The starting design is an 81-residue helical minibinder that rests its first two helices against a STAS/SEC14 domain-containing protein from an unclassified Hymenobacter.

Target: MTTNVLYAASFISITYDAKKGWLYAQWKGELNQERVETGCRQLTEILQAEGCTKILNDNTLITAPWPEGLMWGRQVWLPEIAAAGLRYIAWVYSPHIYSRLIFDLVQPHEANMPVVAAFDDVATAYEWLTRQ

Starting design: SAWDVIEEFGRFVAEKLEEYAERRRRREGGPRRLRRLERQFARVIRAFKDRLAEARRTGDRTPEEILEEAKEEYEEIVRNA

This is the structural model for those sequences.
């Protein structure tokens, strides 16, 4: 899996899963707006270049609370990447108590959105994304 | 804008939960209290969203007024938790 890393920074790795044909995004450490915008831009560009329609979005290694990234990703990035071809995204929560609550706070747009499902663990998200 | 108050409320909610987590770290609280707190917060979030949607249709209240009410509800829950 690591041999298919398409982008790596201190705060994110983006891996192509050749068996499933999707992108695996693993966020890690401390995030801020610049890092989230950079990672999301890379995901969008790579998705377009590879022609993928699915992302496994793994937030389990985020260490410091930064709910603004979660809200921005749902409100701003998801419509943009849906327009770029994303159809399904499995969103794995960070370990923070607020994650599910904040995820539910952001009202999704009714149009131009991927199918979003949220999970507490990567294995369950992986199985769900496989069936899409 | 409605997005500005949603973002500010999200920051506020996260802050209050981190404050709760700090108090709980110093005491052995039960998982039962955490689950109850999450349900209370979920209800406040739902009410906040419903009030925002209603205000957008009617124009009777500003998003900022609704935000301040939601903050007060959250503060009371955290204070009593």

Binder helix 1 runs past target P65, P67, M71 and Y98, and both helices meet a hydrophobic ridge formed by target I97, L101 and L105. Every complex here is a computed model, so the binding outcomes are predictions, not measurements. Each variant is built on the baseline, the best design so far. Residues belong to the binder unless marked as the target's.

L17 packs against target I97 and Y98, K49 hydrogen-bonds to the target D104 backbone, and R56 makes no steady contact. True or false: L17A/K49R/R56E would favor binding over the starting design?

True, by prediction, and all three swaps enter the baseline. A17 keeps target Y98, R49 lies against target L105 and Q107, and V13 gains target L101. The smaller alanine may let the helix settle, though no swap is tested alone.

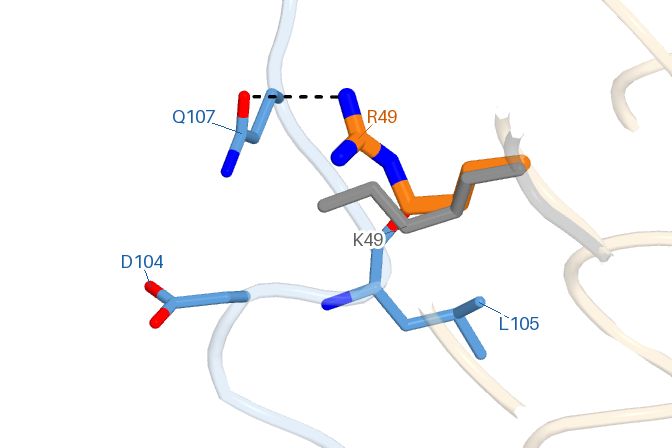
K49R beside target D104, L105 and Q107, with the old side chain gray, the new one orange and the target blue. Here and below, any dashes link polar atoms that lie close in one sampled model; some don't hold up in repeat predictions, and the text doesn't count them.

F41 and I45 cover target L101, while I45 and R49 meet target L105. How does F41T/I45L/R49H stack up against the baseline?

Far behind in the prediction, with no reliable placement. Trading an aromatic ring for small, polar threonine plausibly uncovers the ridge.

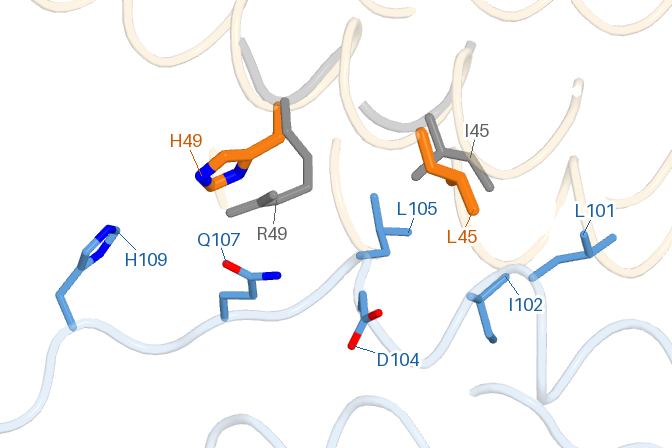
I45L and R49H near target L101, L105 and Q107, overlaid on the baseline pose.

E7 grazes target M71, R11 meets target E68, and E38 lies against target I97 and L101. Is E7D/R11H/E38K a stronger or weaker binder than the baseline?

Much weaker, the model predicts, and its position is uncertain. The charge reversal at 38 or the shorter reach at 11 could be responsible.

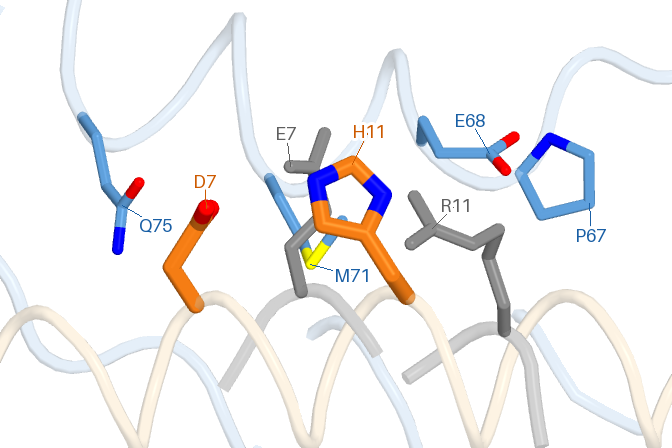
R11H and E7D near target P67, E68 and M71.

V13, E38 and F41 all touch target L101, and R49 reaches target L105 and Q107. True or false: V13Y/E38K/F41L/R49E would favor binding?

False; predicted binding falls sharply and no convincing complex forms. Tyrosine may crowd the valine's space, with two charge reversals adding to the disruption.

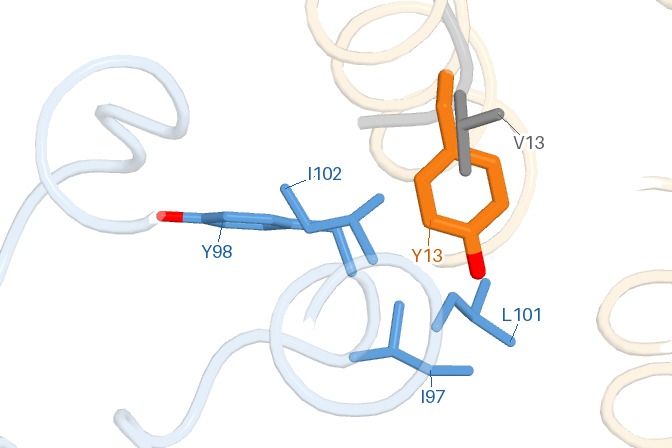
V13Y near target Y98, L101 and I102, overlaid on the baseline pose.

R49 lies on target L105 and Q107, whereas E56, E72 and V78 have no steady target contact. How does R49K/E56A/E72R/V78L compare with the baseline?

Roughly level in the prediction, so the baseline stays. K49 hydrogen-bonds to the backbone of target D104 and Q107. Gains elsewhere, including Y20 on target I97, accompany losses, including R11 on target E68. Either long, basic side chain seems to suit position 49.

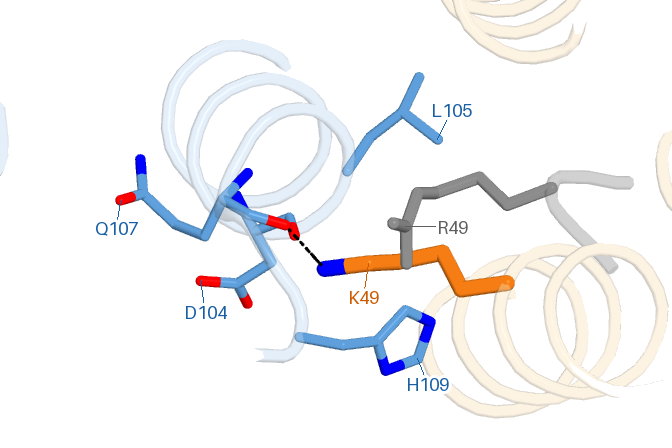
R49K beside target D104, L105 and Q107.

F9 and R49 flank target L105, and A17 touches target Y98. E18 packs against target P65, H96 and Y98 and hydrogen-bonds to the target I97 backbone. Does F9E/A17E/E18A/R49I bind more strongly or more weakly?

Far more weakly, by prediction, with no dependable pose. It puts charges against hydrophobic surface and removes the hydrogen-bonding group at 18, and either could be costly.

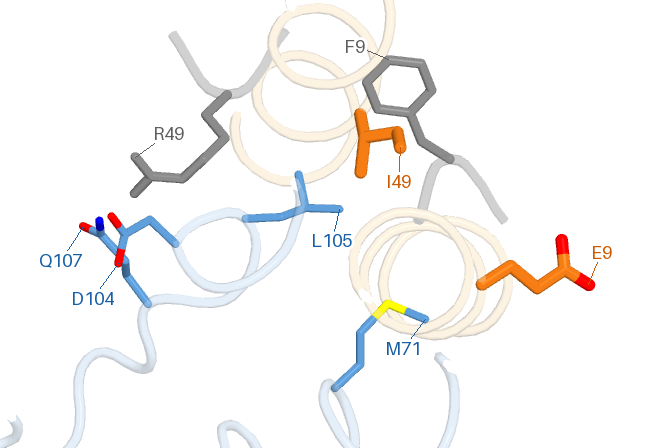
R49I and F9E near target D104, L105 and Q107, overlaid on the baseline pose.

G10 lightly brushes target P67, M71, I102 and L105, A21 grazes target I97, and R49 meets target L105 and Q107. True or false: G10F/A21V/R49L would favor binding?

False; the modeled loss is large and the docking unresolved. Glycine probably lets the helix approach more closely than a phenyl ring allows.

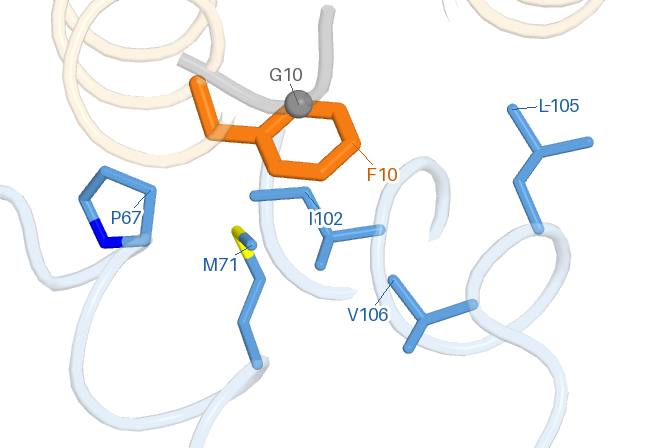
G10F among target P67, M71, I102 and L105.

E7 skims target M71, R11 meets target E68, G30 has no steady partner, and R49 touches target L105 and Q107. Where does E7S/R11G/G30N/R49K stand against the baseline?

Behind it in predicted binding. K49 bonds to the target D104 backbone, but S7 and G11 only graze target M71. Since lysine at 49 was tolerated earlier, a likelier cause is glycine at 11, which offers little packing and tends to loosen helices.

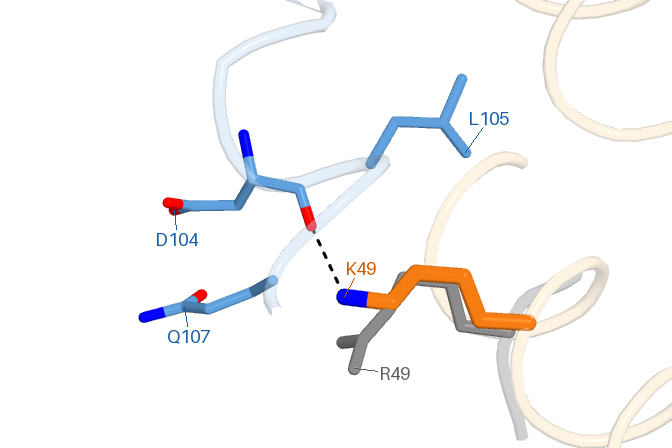
R49K next to target D104, L105 and Q107.

R11 contacts target E68, E38 contacts target I97 and L101, and R49 contacts target L105 and Q107. Is R11K/E38W/R49S the stronger or weaker binder?

Much weaker, as computed, with no settled binding mode. Tryptophan may fit poorly beside the ridge, and serine lacks arginine's reach.

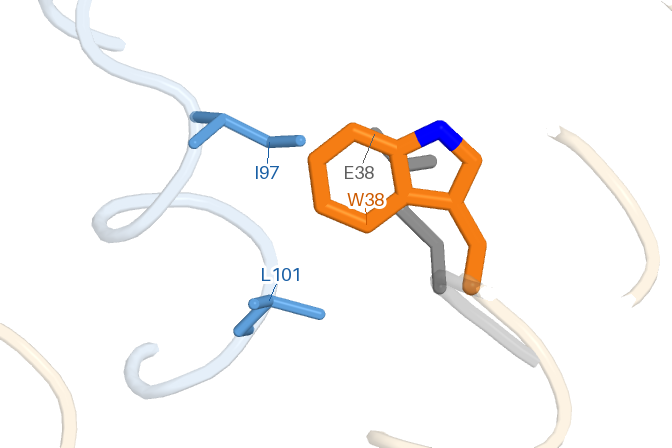
E38W near target I97 and L101, overlaid on the baseline pose.

E18 bonds to the target I97 backbone, F48 covers target L105, and Y74, on helix 3, just reaches target L101. True or false: E18A/F48I/Y74K would favor binding?

False; it is predicted to be far worse and cannot be placed reliably. Alanine cannot make glutamate's hydrogen bond, and losing two aromatic rings may also weaken the binder's packing.

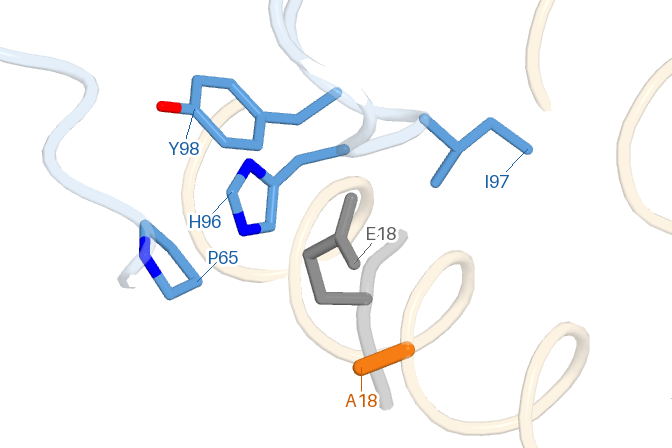
E18A near target P65, H96, I97 and Y98, overlaid on the baseline pose.

A14 nestles against target P67 and Y98, E18 and E38 both meet target I97, and R49 touches target L105 and Q107. How does A14R/E18S/E38D/R49Q measure up?

Far behind the baseline, by prediction, without a trustworthy pose. Arginine probably overfills the alanine's niche, while the other three swaps all shorten contacting side chains.

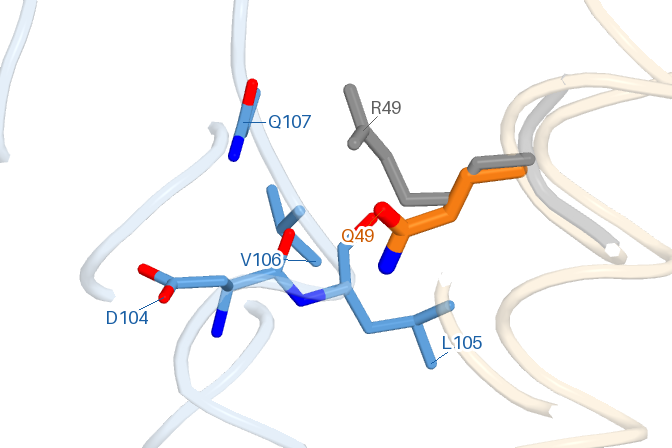
R49Q near target D104, L105 and Q107, overlaid on the baseline pose.

A17 touches target Y98, E18 bonds to the target I97 backbone, and Y74 brushes target L101. Is A17L/E18G/Y74R stronger or weaker than the baseline?

Much weaker in the model, which finds no firm placement. The starting design accommodated leucine at 17, so suspicion falls on the lost glutamate or the new charge at 74.

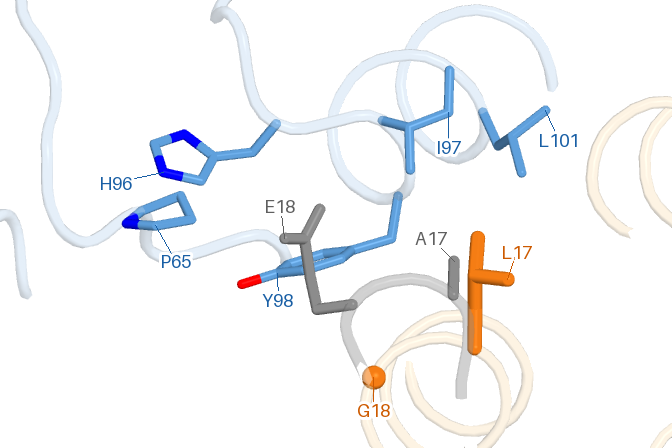
E18G and A17L near target P65, H96, I97 and Y98.

W3 lies on target M71, Q75 and V106, G10 and A14 sit by target P67, and R49 meets target L105 and Q107. True or false: W3Q/G10M/A14Y/R49L would favor binding?

False; predicted binding drops steeply, leaving the pose undefined. Enlarging two small residues on one helix face probably holds it off the target.

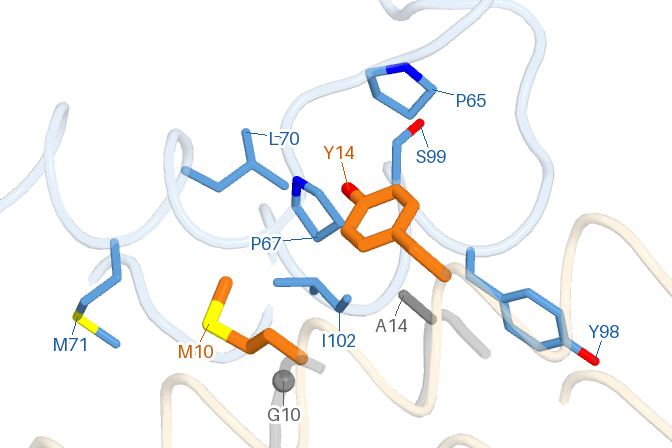
A14Y and G10M near target P67, M71, Y98 and I102.

G10 skims target P67, M71, I102 and L105, R11 meets target E68, and F41 covers target L101. How does G10D/R11Y/F41L stack up against the baseline?

Far behind it, as predicted, with no credible arrangement. Aspartate would bring both bulk and charge into a tight, nonpolar spot, which may be enough to explain the loss.

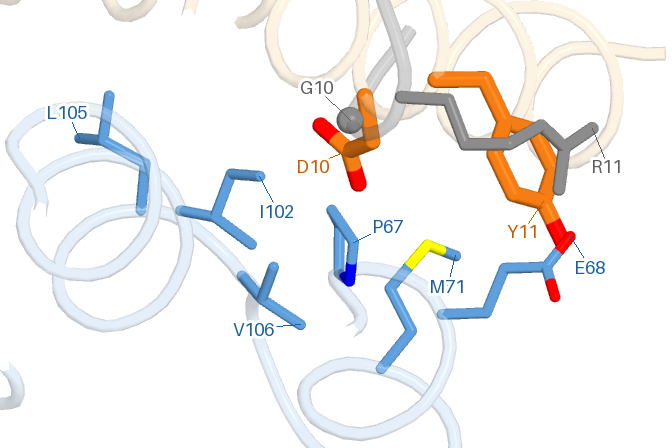
G10D and R11Y near target P67, E68, M71 and I102.

W3 packs against target M71, Q75 and V106, while E7 and Y74 barely reach target M71 and L101, respectively. Is W3F/E7D/Y74S a stronger or weaker binder?

Neither; it is predicted to be about on par, and the baseline stays. F3 and D7 touch the target only lightly, and S74 has no steady contact. E18 adds packing on target I97 as A17 loses target Y98. The swapped positions appear peripheral, which shifts suspicion for the E7D/R11H/E38K result toward its other two swaps.

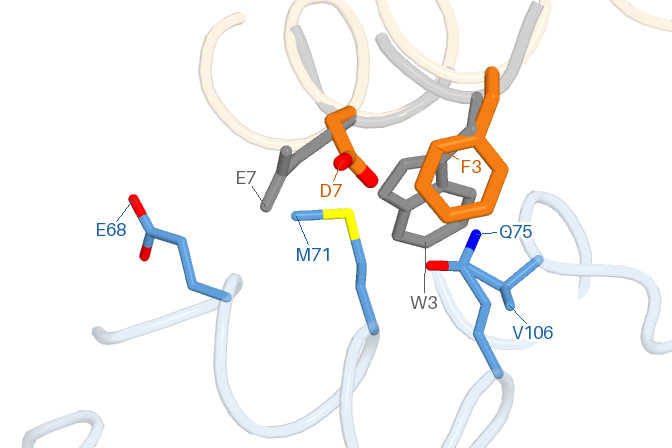
W3F and E7D near target M71, Q75 and V106.

I6 packs on target L105, and A21 and L34 each graze target I97. True or false: I6A/A21L/L34A would favor binding?

False; the computed result is far worse, with no clear docking. The alanines may remove hydrophobic cover from both ends of the ridge, and leucine may crowd position 21.

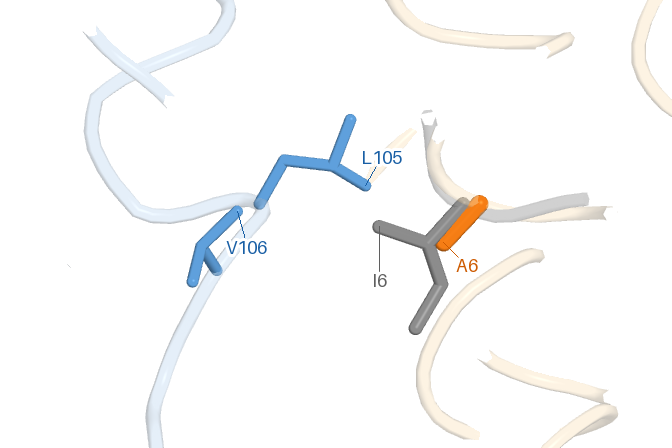
I6A near target L105 and V106, overlaid on the baseline pose.

E7 grazes target M71, R11 meets target E68, and neither R24 nor R43 has a steady target contact. How does E7V/R11L/R24Q/R43P compare with the baseline?

Far ahead in predicted binding, and all four swaps are carried forward. L11 packs against target P67, E68 and M71, while V7 still only grazes that methionine. L37 gains target L101 and E38 gains target R100, though A17 and I45 each lose a contact. Leucine's fit on this largely nonpolar patch is a plausible cause, but is not isolated. The contacts reveal no role for Q24 or for P43, a residue that usually disrupts helices.

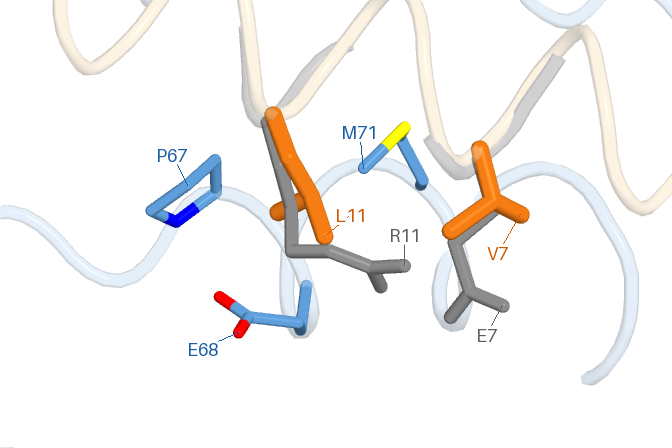
R11L and E7V beside target P67, E68 and M71.

E18 now hydrogen-bonds to the backbone of target I97 and Y98, E38 packs against target I97, R100 and L101, and R49 hydrogen-bonds to target Q107. Is E18D/E38S/R49Q stronger or weaker than this baseline?

Much weaker, by prediction. Q49 bonds to the backbone of target D104 and L105, but D18 only brushes target P65, and S38 barely reaches target R100 and L101. The shorter side chains at 18 and 38 apparently cannot span the gap.

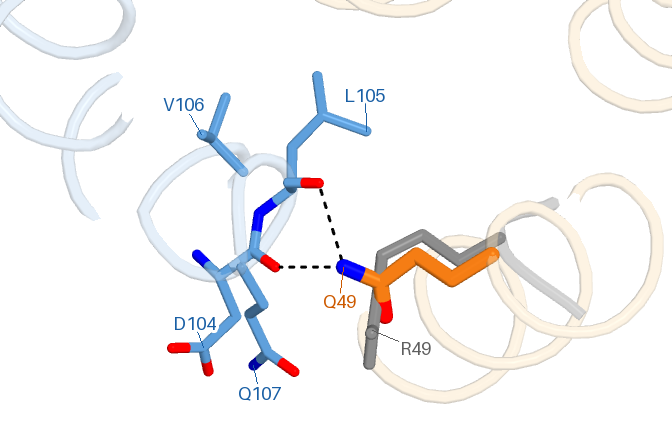
R49Q beside target D104, L105 and Q107.

The best design overall carries L17A/K49R/R56E and E7V/R11L/R24Q/R43P. It has a confidently modeled interface and is predicted to bind far better than the start.

Final design: SAWDVIVEFGLFVAEKAEEYAERQRRREGGPRRLRRLERQFAPVIRAFRDRLAEAERTGDRTPEEILEEAKEEYEEIVRNA

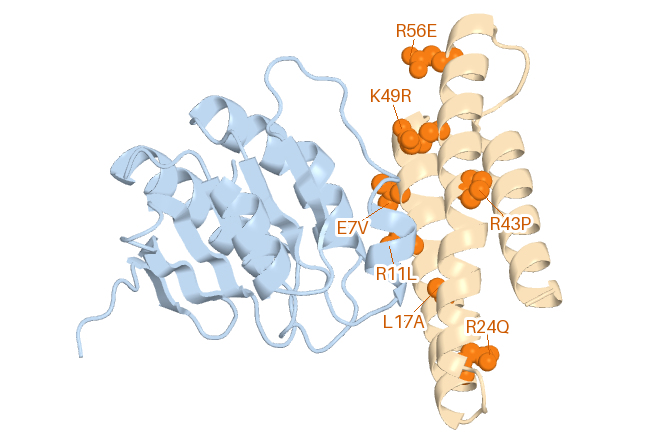
The final complex, with the target pale blue, the binder pale orange and the side chains changed from the start as orange spheres.

The predictions favor hydrophobic cover for the target's ridge: I6, I45 and F48 on target L105, V13, L37 and F41 on target L101, and L34 on target I97. Helix 1 does best with leucine at 11, against target P67, E68 and M71, and with small residues at 10 and 14, where it passes close to the target.

Around that core, the models prefer long polar side chains: glutamate at 18 to reach the backbone of target I97 and Y98, glutamate at 38 near target R100, and arginine or lysine at 49 for the loop from target D104 to Q107. Positions 3 and 7 look more forgiving. The predictions disfavor bulk at 10 or 14, shortening either glutamate, reversing the charge at 38 and thinning the hydrophobic cover. Because the swaps always come in groups, each of these preferences remains an inference.